# Variants of a minibinder against an acyl dehydratase

The target was an acyl dehydratase from Alphaproteobacteria.

Target sequence: MADDRLHYEEIAEGLSWETPGITVTESHILAFAGLTGDFYDLHVDDDYARSLGYPGKVAQGLLGLALADGLKNRSPVRLAAIVSLGWRWSFTGPILPGDRISATIRVNARRETRRPERGIVTLGFDLRNQRGETVQRGENDMMVHRRAG

Starting binder sequence: SVDTTAMIAELFRDAMEGRAKAKLKRRGKKLLVTAKYRDGSKVLLPLGNLTAAQLKALKKLIAELKRQAAALRAAGVDIDKNVTIEESDDEN

Folding the sequences together gives this model.
């Protein structure tokens, strides 16, 4: 079985990559609302969003986080991931319908676990729109397989 | 200790097969590898302070990549559009 995913031993601190982009659509926003129950008027009513000073409806913050994680899984760097242990995340700007988002991901840290077949990496995320503006940023602690374990 | 040789090999396989543009620069015990894919995704791998074992493995890999590139060149493939390999033992 050939496993081309990077294991702990291959995930160098300082490795970084940029994901492909995705155009965020009203369909994404409505589908996320239906899935999660988040129908707050900011996300579904352009007139309400404008009353708050936005150009129109704004994607849910958590939709942006979910898309960033999905873009990670569509990148040329594939990690032998087991489970996400946690996220630290900031929502720094709006995502509007029509925006193209992509992520820069960097391995910020690595640490051993007491389980010899596993390691933990901390991935830094910078989610940017088509204008190069950061709209979300954060970190993800990810448990990954080791080859030696 | 981190072993990145398999990852580097994969990036250069993608480049030789036309799916990416890949560059490798080694200066002594320091290495920078980059790759850019047609869908806009990119990879940047900076490595410093390579151990003697890591450097030996890397030099073996680089020699193999150079042989593969030469074979493709001989077959008429314009491989230099997609593959750049620069080496120096000088760490300046």

All structures and binding effects described here were model predictions, and experiments might show otherwise.

(1) The first variant combined M to I at position 7, in the binder's first helix, with S to A at position 41, in its third strand. M7 had rested against target L6 and L15, and S41 against target T19 and P76. After these mutations, the binder was predicted to hold the target more loosely than the parent sequence, which was retained. No reliable bound structure emerged to show which was responsible.

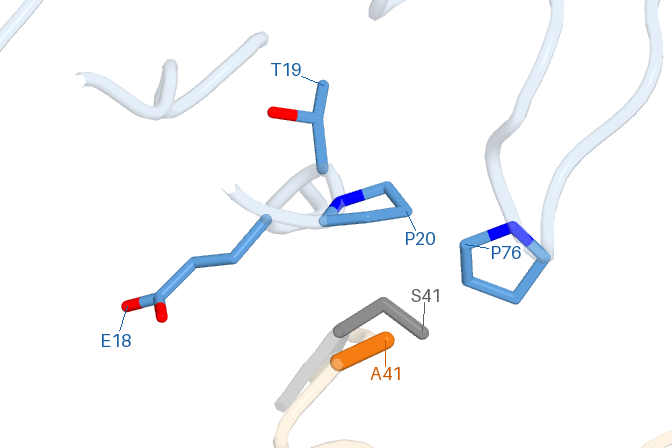
S to A at position 41 near target T19 and P76, with the old side chain gray, the new one orange and target residues blue. Throughout, dashed lines are the polar contacts of just the one model drawn; only those that persist from model to model count as bonds in the text.

(2) A to K at helix position 6 was paired with L to R at strand position 44. A6 had lacked a steady contact, while L44 had shared a backbone hydrogen bond with target S16. The pair seemed to help predicted binding and was carried forward. R44 kept that bond, and K6 gained a salt bridge and a hydrogen bond with target D4, perhaps outweighing repulsion from nearby target R147.

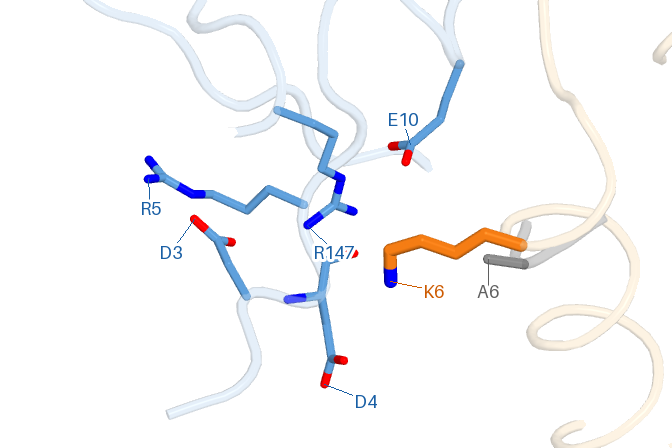
A to K at position 6, with target D4 and R147.

(3) The third strand received K to R at position 42 and V to T at position 43. K42 had held target E18 through a backbone hydrogen bond and a salt bridge, and V43 had lain against target P76 and V77. The variant was computed to be a far poorer binder than the parent sequence and was dropped. It had no dependable pose, although a hydroxyl group plausibly suited that nonpolar patch badly.

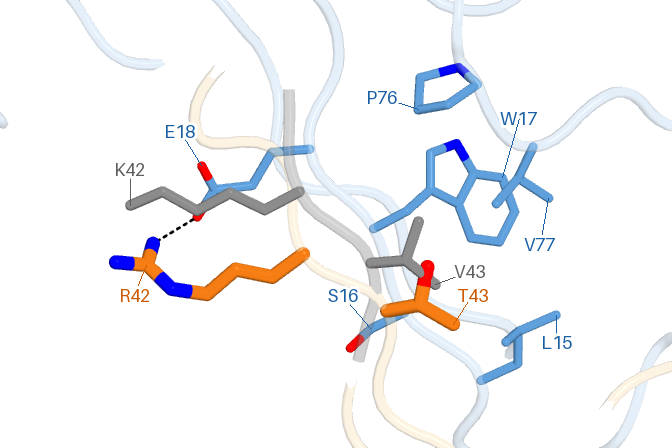
K to R at position 42 and V to T at position 43, with target E18, P76 and V77.

(4) V to F at position 43 and R to H at position 44 altered the residue facing target P76 and V77 and the backbone partner of target S16. Predicted affinity was greatly lowered, and the parent sequence stood. The binder could not be placed with confidence, so crowding by the phenyl ring remained a conjecture.

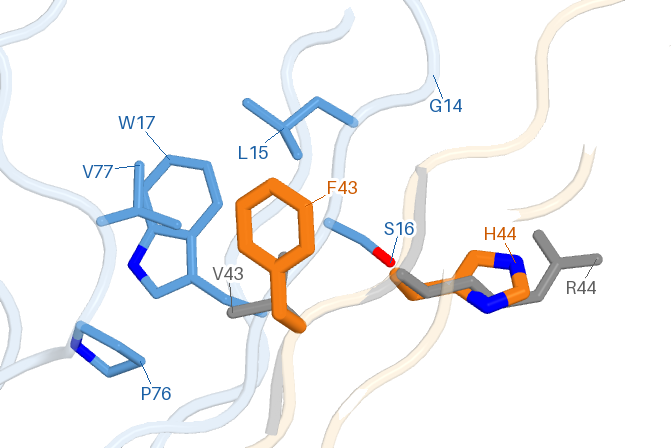
V to F at position 43 and R to H at position 44, laid onto the parent pose beside target S16, P76 and V77.

(5) Y to E at position 37, in the second strand, accompanied D to N at position 39, in the following loop. Y37 had contacted target P76, and D39 target P20. The variant was expected to bind far less avidly than the parent sequence and was discarded. No convincing complex was obtained, but aromatic rings stack well on proline, and glutamate was probably a poor substitute.

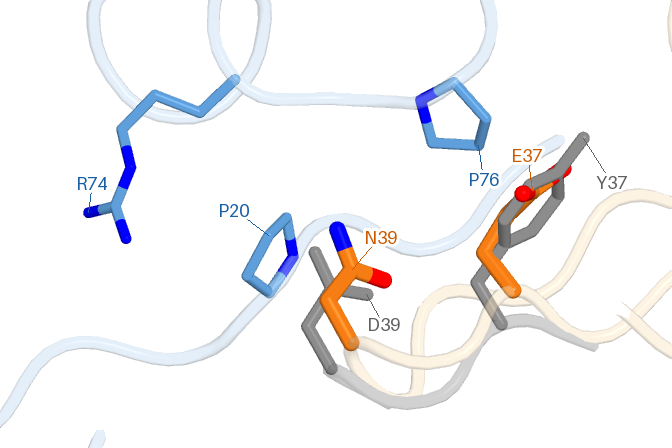
Y to E at position 37 and D to N at position 39, laid onto the parent pose beside target P20 and P76.

(6) The first helix received K to Y at position 6 and E to I at position 10. K6 had formed a salt bridge with target D4, while binder E10 had placed a like charge near that aspartate. The pair appeared to favor complex formation in the model and entered the parent sequence. Y6 hydrogen-bonded to the backbone of target D3 and touched target L6 and E10. I10 settled against target D4, which gained a salt bridge from binder R13, and binder M7 reached target V77. Relief of charge repulsion probably contributed.

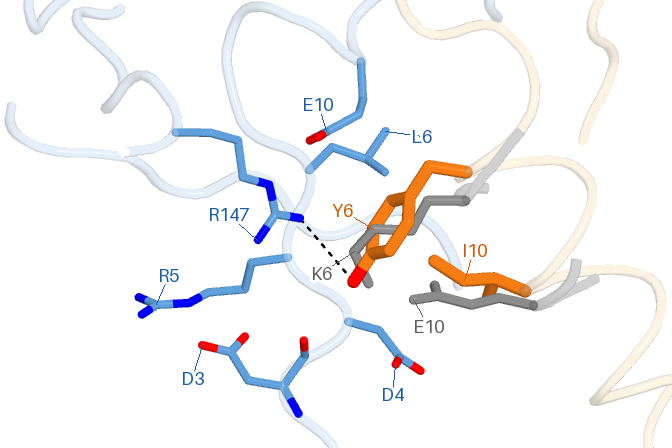
K to Y at position 6 and E to I at position 10, with target D3, D4, L6 and E10.

(7) Y to L at position 37 and L to V at position 45 replaced strand residues that had leaned on target P76 and L15, respectively. Afterward the binder was predicted to hold the target much more loosely, and neither mutation was kept. No trustworthy pose remained; the smaller side chains may have left both nonpolar contacts underfilled.

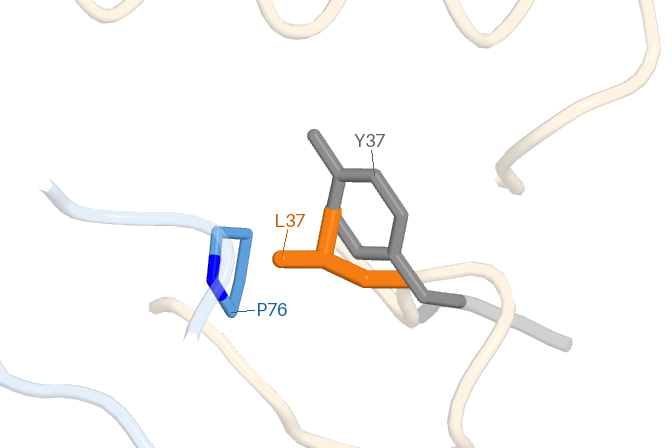
Y to L at position 37, laid onto the parent pose beside target P76.

(8) M to L at position 7 was combined with R to K at position 13, also in the helix. M7 had touched target L6, L15 and V77, and R13 had paired with target D4. The mutations seemed neutral for predicted binding, and the parent sequence stayed. L7 still met both target leucines but not V77, and K13 made no lasting contact, suggesting that the lost interactions were dispensable.

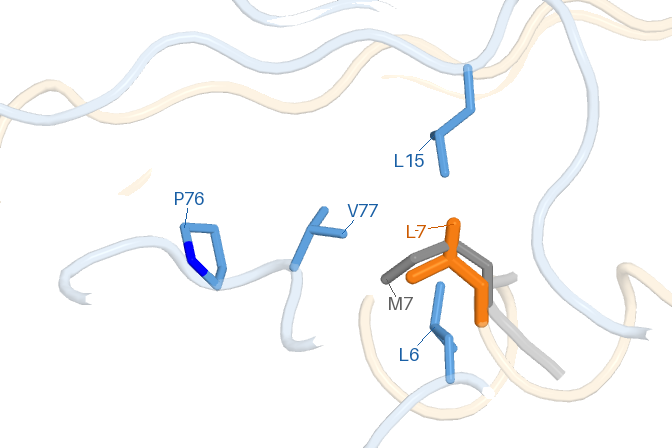
M to L at position 7, with target L6, L15 and V77.

(9) Two loops were mutated, by D to V at position 3 and D to N at position 39. Binder D3 had shared a backbone hydrogen bond with target E9, close to the like charge of target E10, and D39 had contacted target P20. The result was a far poorer predicted binder and was set aside. V3 touched both target glutamates without the hydrogen bond, N39 only grazed target P20 and R74, and binder S41 left target T19. Both loops had apparently lost anchorage.

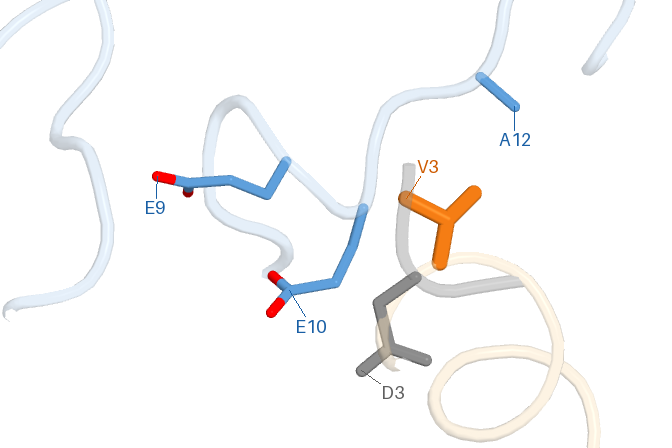
D to V at position 3, with target E9, E10 and A12.

(10) I to N at position 10 and R to K at position 13 changed two helix residues that had engaged target D4. Computed affinity was lowered relative to the parent sequence, which was retained. Neither new residue held a steady contact, and binder M7 lost target V77. Because K13 had been tolerated in variant 8, the loss of isoleucine packing was the likelier cause.

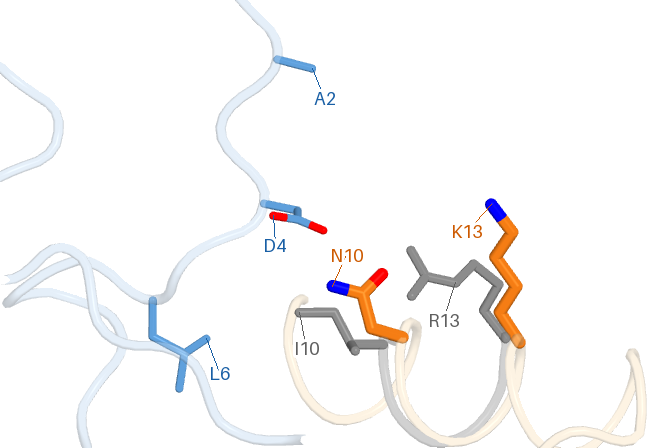
I to N at position 10 and R to K at position 13, with target D4 and L6.

(11) R to F at position 13 came with K to R at position 42. R13 had formed the salt bridge to target D4, and K42 had lain along target E18, bonded backbone to backbone. The variant was expected to bind far less avidly and was not kept. Its pose was unresolved, but the similar outcome of variant 3 cast suspicion on the shared R42.

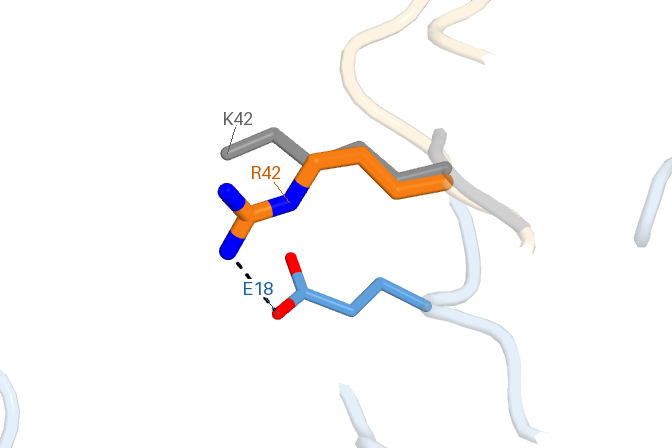
K to R at position 42, with target E18.

(12) R to S at position 44 and L to V at position 45 shortened the strand residues that had met the target's S16 backbone and L15. In the model, the pair strongly disfavored complex formation, and the parent sequence stood. No bound arrangement was well defined. As in variant 7, valine may have been too short to cover target L15, though it was never tested alone.

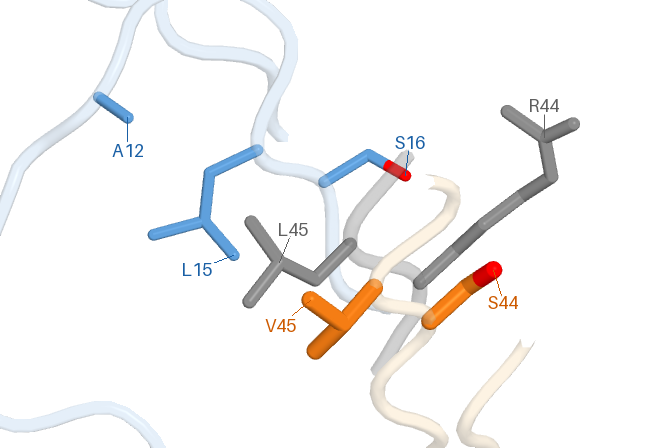
R to S at position 44 and L to V at position 45, with target L15 and S16.

(13) Y to K at position 6 was joined by K to V at position 25, in the first strand. Y6 had contacted target D3, L6 and E10, whereas K25 had no regular partner on the target. After these mutations, the binder was predicted to hold on more tightly, and it became the parent sequence. K6 hydrogen-bonded to the backbones of target D3 and R5 and lay against target D4, L6 and E10, though still near target R147. Binder S41 gained target P20. Lysine may have fitted better now that position 10 was uncharged, but V25, which made no steady contact, could have acted through the fold.

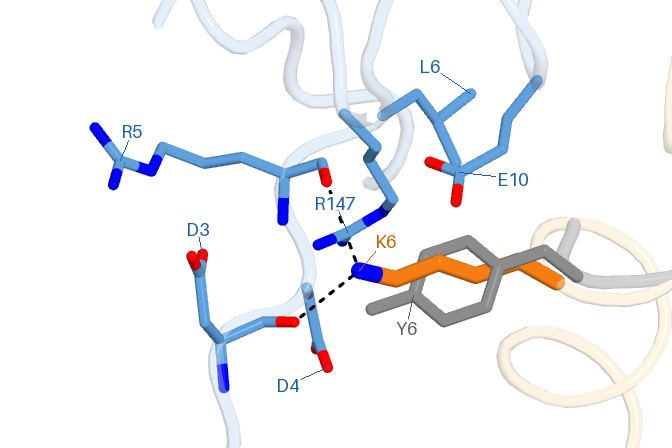
Y to K at position 6, with target D3, D4, R5, L6 and E10.

(14) I to R at position 10 and R to K at position 44 replaced the residue resting on target D4 and the backbone partner of target S16. The pair seemed to hurt predicted binding and was dropped. K44 kept the backbone bond, and R10 still touched D4 while hydrogen-bonding to the backbone of target P76. However, binder K6 lost target L6 and E10, and M7 lost target V77, suggesting that the helix had shifted.

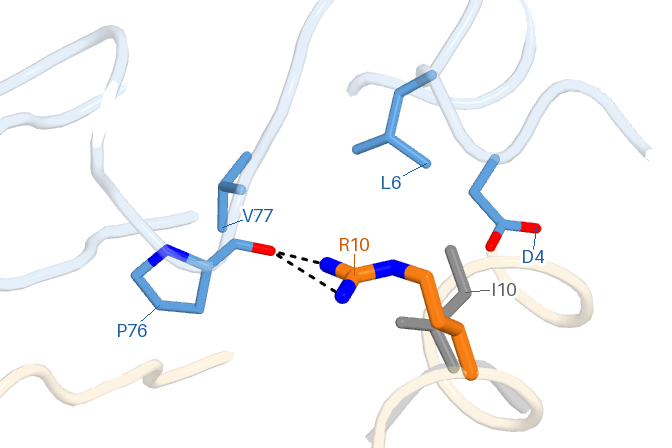
I to R at position 10, with target D4, L6, P76 and V77.

(15) The third strand received R to V at position 44 and L to Y at position 47. R44 had bonded to the backbone of target S16, and L47 had only brushed target A12. The variant was computed to be a poorer binder than the parent sequence and was discarded. The backbone bond persisted and Y47 lay against A12, so these contacts did not explain the decline. Binder D3 did approach target E10, possibly adding repulsion.

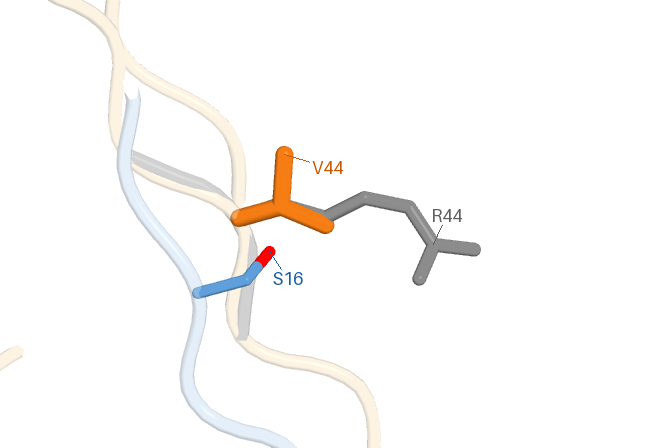
R to V at position 44, with target S16.

(16) V to Q at loop position 2 accompanied R to I at position 44. V2 had nestled against target E10, A12 and R110, and R44 had paired with target S16. Predicted affinity was greatly lowered, and the parent sequence was retained. I44 kept the backbone bond, while Q2 lost target E10 but hydrogen-bonded to target R110 and the backbone of target E13. The contacts gave no clear reason for so large a drop.

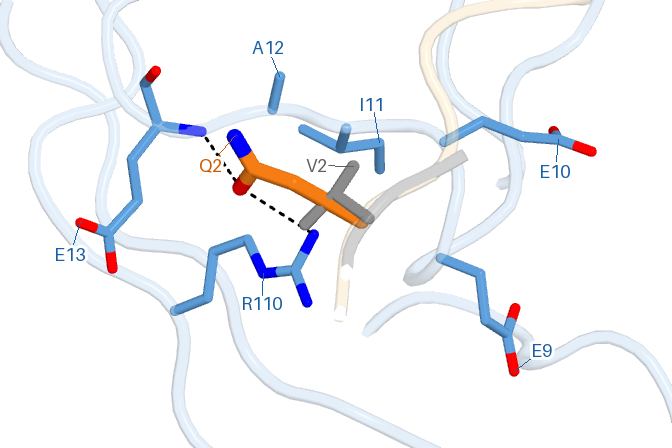
V to Q at position 2, with target E10, A12, E13 and R110.

The best design was variant 13, predicted to bind far better than the start. It carried A to K at position 6, E to I at position 10, K to V at position 25 and L to R at position 44.

Final sequence: SVDTTKMIAILFRDAMEGRAKAKLVRRGKKLLVTAKYRDGSKVRLPLGNLTAAQLKALKKLIAELKRQAAALRAAGVDIDKNVTIEESDDEN

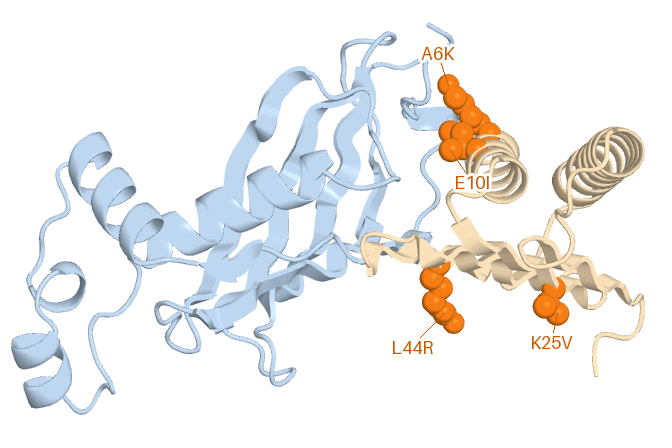
The final complex, with the target pale blue, the binder pale orange and side chains that differ from the start as orange spheres.

The predictions favored a binder whose third strand paired with the backbone of target S16 and E18 through positions 44 and 42. Arginine fared best at 44 and lysine at 42. Around them, the preferred side chains were an aromatic Y37 on target P76, a small nonpolar V43 on target P76 and V77, and leucine at 45 on target L15. In the helix, the predictions favored lysine at 6 for hydrogen bonds to the target backbone, methionine or leucine at 7 against target L6 and L15, and isoleucine at 10 against target D4. Binder V2, D3, D39 and S41 were best left in place, whereas the R13 salt bridge appeared optional.

Because mutations always came in pairs, each preference remained an inference. Within that limit, the predictions argued against an acidic residue beside target D4, polar or bulky replacements at 43, smaller side chains at 37 or 45, and trading established packing for extra hydrogen bonds.